The target is a transcriptional repressor from Mucilaginibacter.

Target sequence: MNYQTQIHRASKSRLTEKQKEYNRVNDLIVEFINTLTDTKDAEFLWLEITKKGYKMSITSFYSRLKKLVEAGLIIKIHVANNKFVYKSTLY

Starting nanobody, numbered sequentially along the chain: QLQLVESGGGLVQAGGSLRLSCTASGRTYLMGWFRQGPGKEREFVALINVKLGKAYYADSVKGRFTISRDNAKNTLYLQMNSLKSEDTAVYYCAASRRIGEMGDGTSYWGKGTRVTVSS

A model of the two together, with the target as the first chain:
């Protein structure tokens, strides 16, 4: 992390600060899912992220999962009616 | 728009083997198999990432079923070995509409092929 990066951030700090935090948490979610060799439902994942100190509503967490699936960073499987699990793209 | 045609279902004795096929009319990101047993909800069986060739299986079929794909024929296979009575179901081929998601109402679905495992 160098000064040129900080200068760009400073010129955009107010407009992008929430975006930076949003992106950091999304990266942590993907990193956590990539440690898993099996599938997990959203509530399990949300609970684990909460244990790591990242507070958010379950509704906000579903919104993040949706975006991560759309970006191709994780896979969502509809395993039964109204039952959904998520997995890493790596395994 | 995307059509999926399954074949290969039938009656087989417990311990036997069966191979299902699914021909797709076009390309997609994920393909897979789901099944619905008598009086049960549809459940996930296996999927494959079309580009990477990586497969994932439900716990109930790991070690017995193998999903594979013939890229040239755009055909998906499910090799089912060591069949049990609880494998009796209508098996559905599915294909993703969106890059990271499969198995919902937005997916493409075949009409299904019936597999009956007798004791």

Every structure and every effect on binding described here comes from computation, and none from experiment.

What happens if the binder takes K54→D in its CDR2 loop and G100→D in CDR3?

Result: The modelled interaction gets much weaker. G100's backbone hydrogen-bonds to that of target K76, while K54 only grazes target L90. The new design cannot be placed reliably, perhaps because aspartate crowds a close backbone approach.

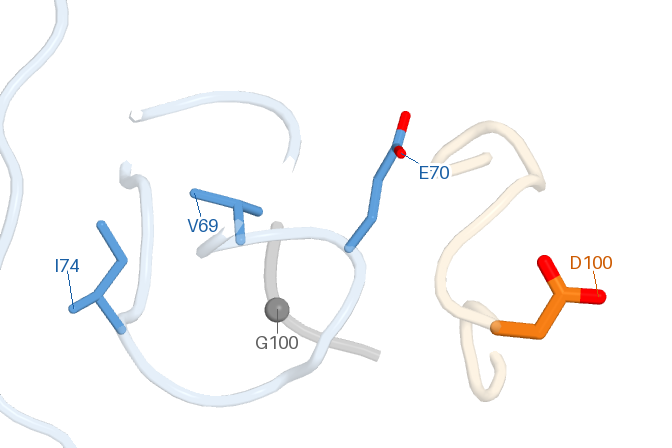
G100→D overlaid on the earlier pose near target V69, E70 and I74, with old side chains gray, new ones orange and target residues blue. These views use one predicted model apiece and draw its polar contacts as dashes; the text follows the consensus of the predictions, so the two can differ.

What about M102→H and G103→N, further along CDR3?

Result: The design scores far below the start, with no dependable binding geometry. M102 pairs its backbone with target K76 and H78, and G103 brushes that histidine. Either polar replacement might disturb this pairing.

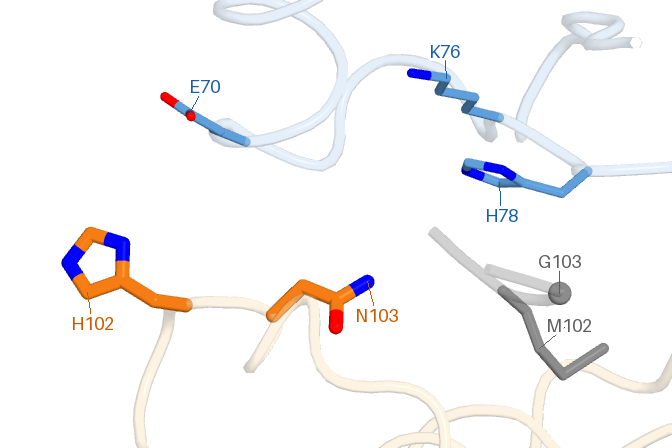
M102→H and G103→N on the earlier pose, with target E70, K76 and H78.

How does CDR3 respond to G100→Y with E101→A?

Result: These swaps are expected to hurt badly, and no clear pose emerges. Alanine cannot reproduce E101's salt bridge to target K76 or its hydrogen bond to target H78, though tyrosine's bulk may matter as much.

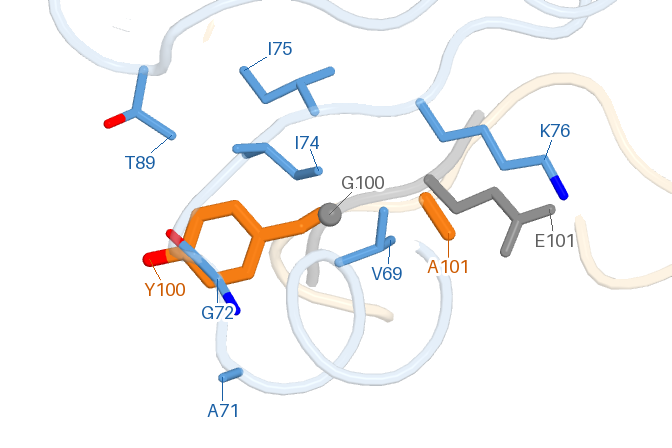
G100→Y and E101→A on the earlier pose, near target V69, I75 and K76.

Suppose G100→Y comes with K54→L in CDR2?

Result: This also falls far below the start, without a settled pose. Keeping E101 is not enough, which suggests that losing glycine is itself costly.

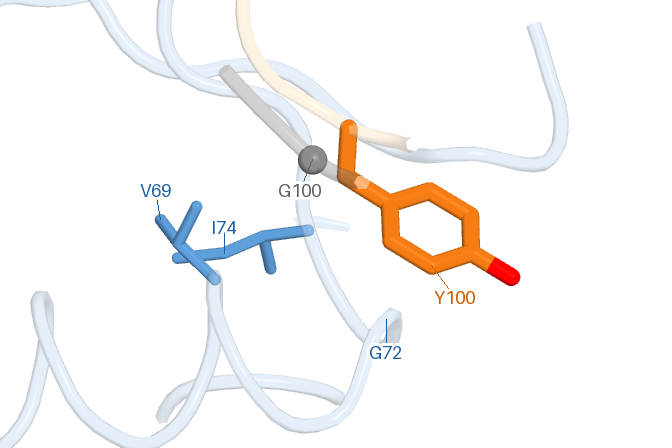
G100→Y beside target V69, G72 and I74.

What do the hydrophobic CDR3 swaps G100→L and M102→W do?

Result: They greatly weaken the modelled interaction and leave the binder's placement uncertain. Both original residues hydrogen-bond to a target strand through their backbones, and extra bulk may obstruct that approach.

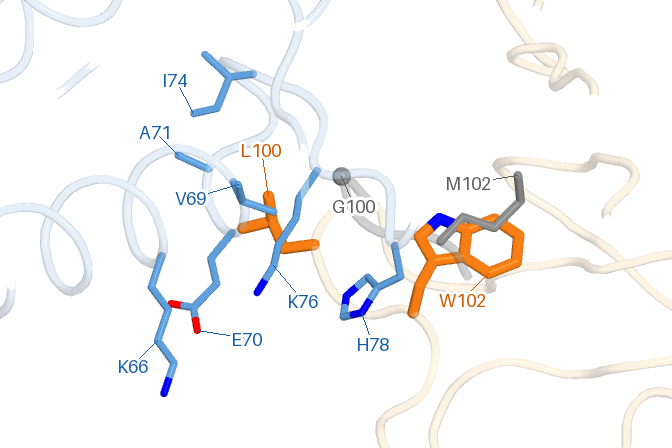
G100→L and M102→W on the earlier pose, near target V69, K76 and H78.

How about Y56→W at the end of CDR2, with R98→S in CDR3?

Result: The design scores above the start and becomes the running best. Y56 hydrogen-bonds to target T39 and rests against target T39, I77 and K87. Tryptophan keeps the K87 contact and reaches target Y91, touching it and bonding to its backbone. Elsewhere, binder E41 meets target N81, and binder D104 hydrogen-bonds to target H78. Position 98 makes no lasting contact either way, but could contribute indirectly.

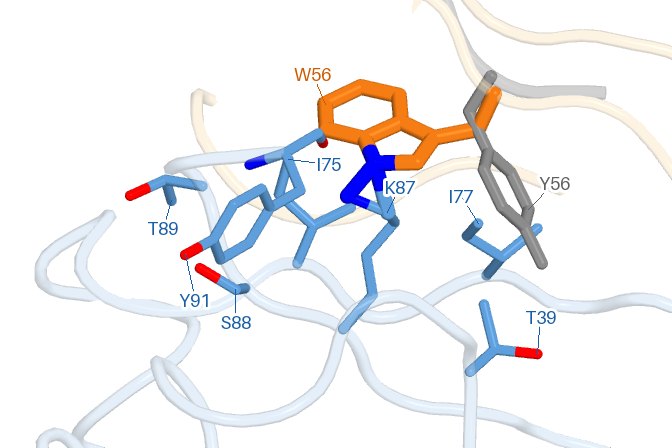
Y56→W among target T39, I77, K87 and Y91.

From there, what follows from W56→Y with G103→T in CDR3?

Result: The modelled interaction gets far weaker, and no reliable pose remains. Tyrosine already fits in the starting design, so suspicion falls on threonine, which replaces a flexible glycine beside target H78.

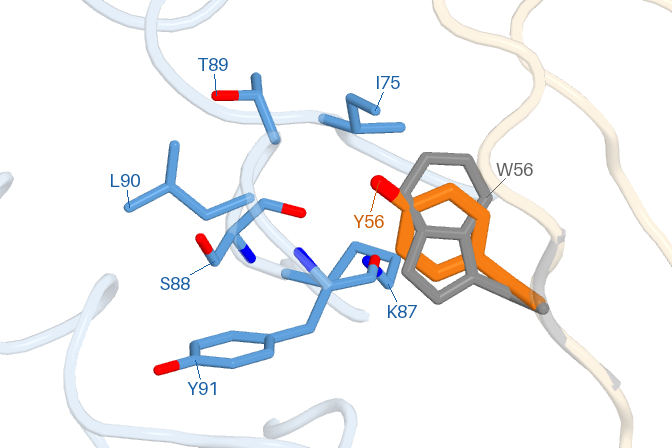
W56→Y on the earlier pose, near target K87 and Y91.

And if G103→T accompanies L52→V in CDR2?

Result: The pair is expected to hurt severely, with the binding geometry unresolved. L52 has no persistent target contact to lose, again pointing toward position 103.

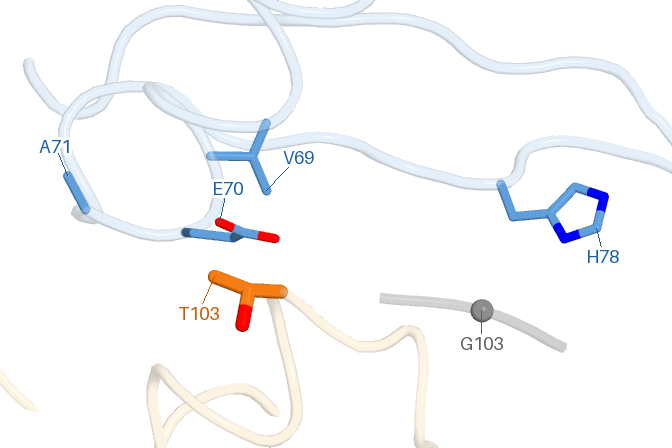
G103→T on the earlier pose, with target V69, E70, A71 and H78.

What comes of A55→T in CDR2 together with I99→P and M102→F in CDR3?

Result: The modelled interaction gets stronger, and all three swaps join the running best. T55 now brushes target Y91. Proline lies against target G72, as isoleucine does in the preceding best, and F102 keeps the backbone bonds to target K76 and H78. Binder D104 loses its hydrogen bond to target H78. These contacts do not explain the gain, though proline might stiffen the loop usefully.

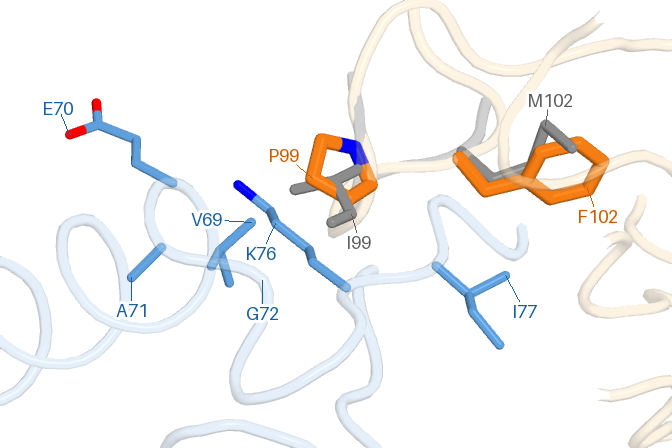
M102→F and I99→P near target G72, K76 and I77.

Where do W56→Y in CDR2 and F102→L in CDR3 lead?

Result: This design scores above the running best and replaces it. Tryptophan, by now resting on target T39, I77 and K87, gives way to a tyrosine that keeps this packing and adds hydrogen bonds to target D38 and T39. Binder G100 gains a backbone bond to target V69 as P99 eases off target G72. The hydroxyl plausibly suits this polar patch, and leucine may let CDR3 settle, but their shares cannot be separated.

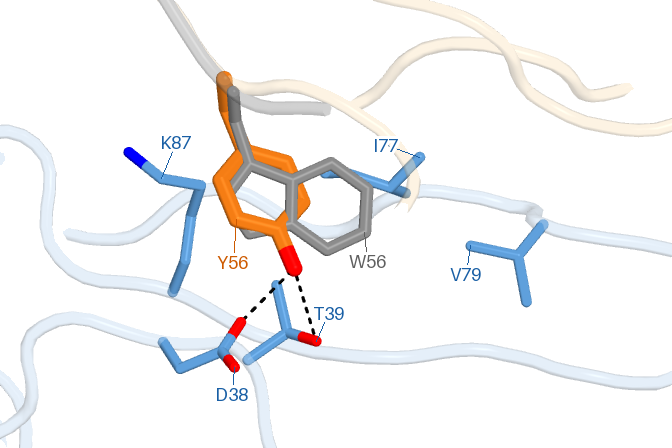
W56→Y with target D38, T39, I77, V79 and K87.

What if K51→R in CDR2 is paired with G103→T?

Result: The design lands far below the running best and has no trustworthy pose. K51 has no stable target contact and arginine preserves its charge, making threonine the likelier cause.

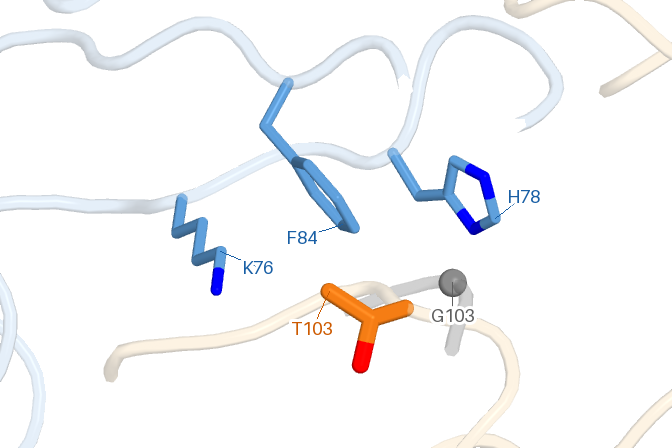
G103→T beside target K76, H78 and F84.

How do R97→Q and G103→T fare, both in CDR3?

Result: A much weaker interaction is predicted, again without a clear placement. R97 makes no sustained contact with the target, and the recurring feature is the lost glycine near target H78.

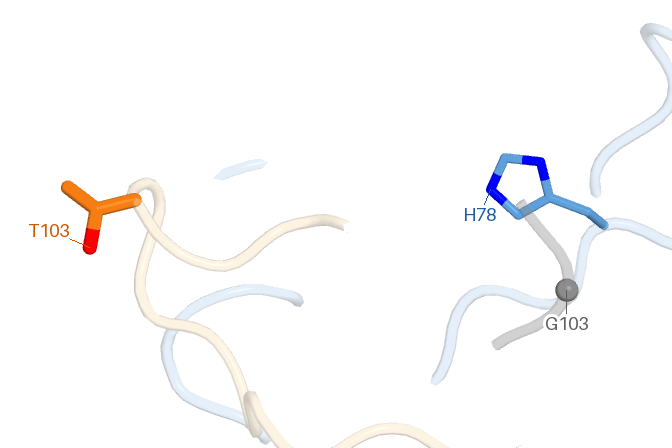
G103→T on the earlier pose, beside target H78.

What about the framework swap L47→S, with T55→S in CDR2?

Result: Together they are expected to hurt a great deal. L47 sits against target I77, which serine scarcely reaches, while position 55 still grazes target Y91. Binder E41 loses its packing on target N81, and the bonds from Y56 to target D38 and from G100 to target V69 disappear. Removing hydrophobic support may loosen the wider interface.

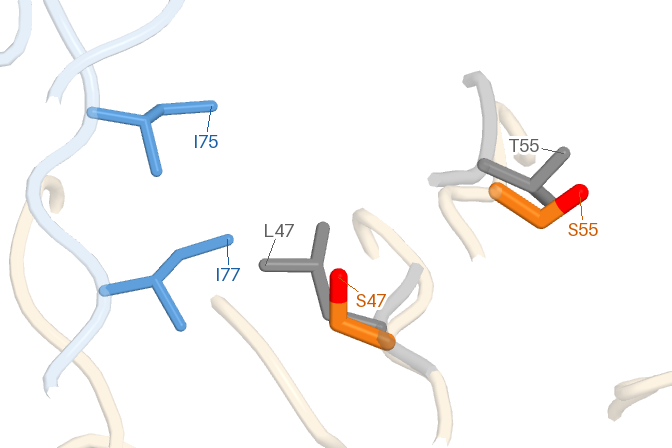
L47→S and T55→S with target I75 and I77.

What happens with T28→A in CDR1, plus L102→F and G103→T in CDR3?

Result: The modelled interaction weakens sharply. Position 28 stays out of steady contact, and F102 retains its backbone bonds. Threonine nestles against target K76, H78 and F84, and binder K54 and P99 also gain contacts. However, E101 loses its salt bridge to target K76, and G100 its bond to target V69. The added contacts apparently cannot make up for these.

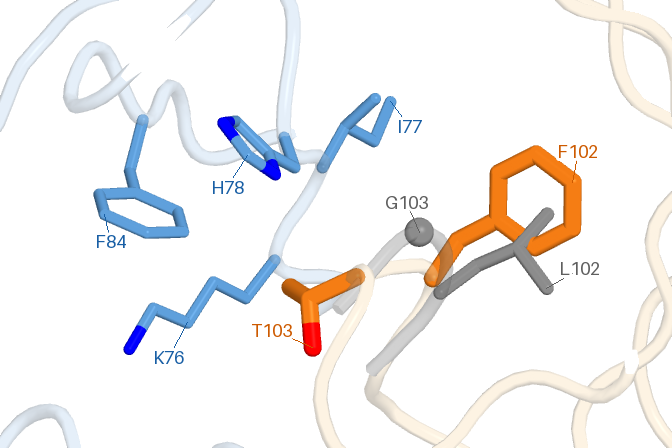
L102→F and G103→T near target K76, I77, H78 and F84.

And L102→F alongside L52→V in CDR2?

Result: The design scores below the running best. Valine gives up a faint contact with target T89. F102 still bonds to the target strand, but G100's bond to target V69 goes, hinting that leucine better accommodates that loop geometry.

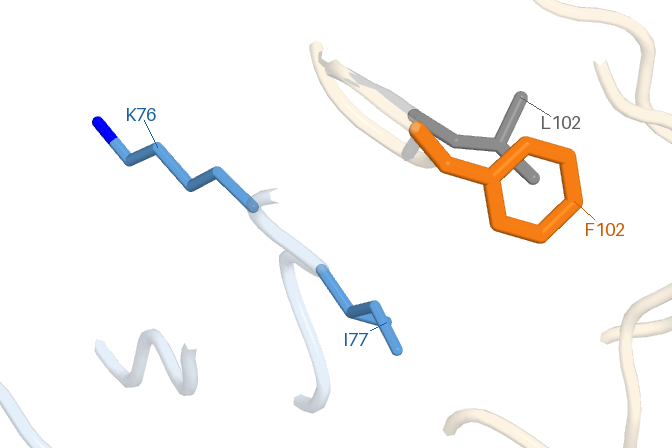
L102→F beside target K76 and I77.

What do the neighbouring CDR3 swaps P99→F and G100→M bring?

Result: They are expected to hurt substantially. Like proline, F99 only skims target V69 and E70. Methionine adds packing against target G72 and I75 and keeps the backbone bond to target K76, but loses the one to target V69. E41's packing on target N81 and Y56's bond to target D38 also vanish, suggesting that the bulk shifts the binder.

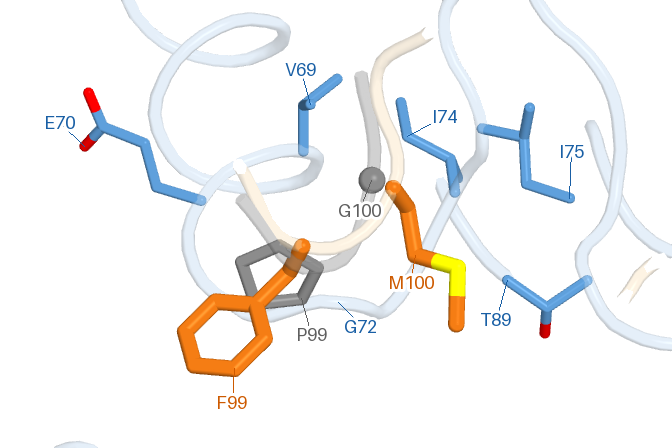
G100→M and P99→F near target V69, E70, G72 and I75.

How does L47→M in the framework combine with E101→Y in CDR3?

Result: The modelled interaction becomes far weaker. Methionine keeps contact with target I77 and adds target I75. Tyrosine leans on target V69 and K76 but forfeits glutamate's salt bridge and hydrogen bond. Binder G103 gains a backbone bond to target H78, while D104's packing there and G100's bond to target V69 are lost. The missing negative charge is a plausible cause, though it is not tested alone.

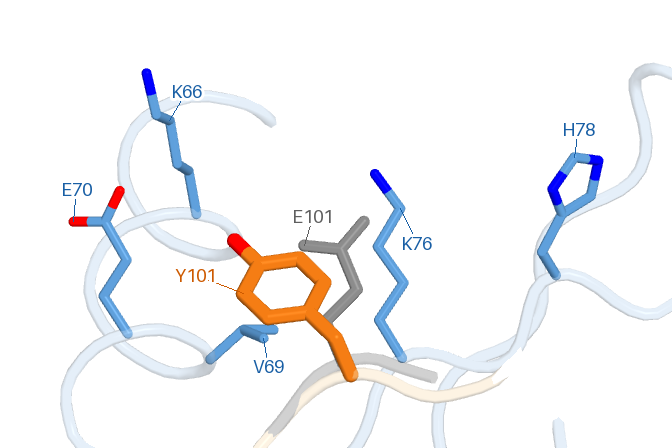
E101→Y among target K66, V69, E70, K76 and H78.

The best design overall carries A55→T, R98→S, I99→P and M102→L, with tyrosine restored at 56. Its predicted interaction is far stronger than the starting design's, and its interface is modelled with confidence.

Final sequence: QLQLVESGGGLVQAGGSLRLSCTASGRTYLMGWFRQGPGKEREFVALINVKLGKTYYADSVKGRFTISRDNAKNTLYLQMNSLKSEDTAVYYCAASRSPGELGDGTSYWGKGTRVTVSS

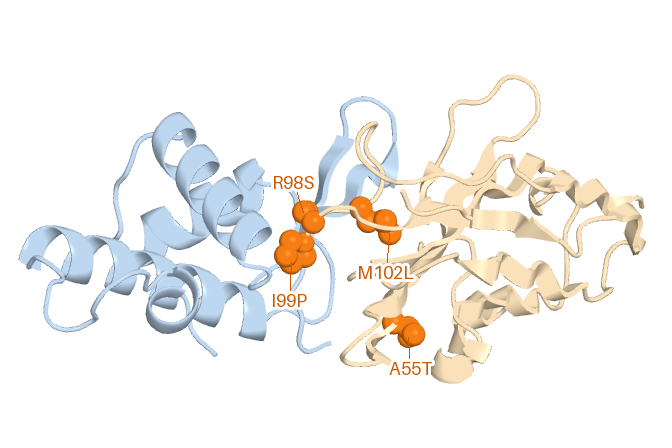
The final complex, with the target pale blue, the binder pale orange and side chains that differ from the start as orange spheres.

So what does this target want from a binder? The predictions favor a CDR3 whose backbone can bond to target V69, K76 and H78. That means glycine at 100, leucine in apparent preference to phenylalanine at 102, and glutamate at 101 to engage target K76 and H78. Glycine at 103 seems to leave room for this arrangement.

Around that loop, they favor hydrophobic F44 and L47 against target I77, E41 beside target N81, and a tyrosine at 56 that both packs and hydrogen-bonds near target D38 and T39. They disfavor designs that add a side chain at 100 or 103, remove the charge at 101, or put a small polar residue at 47. Because the swaps come in groups, these preferences for individual positions remain inferences.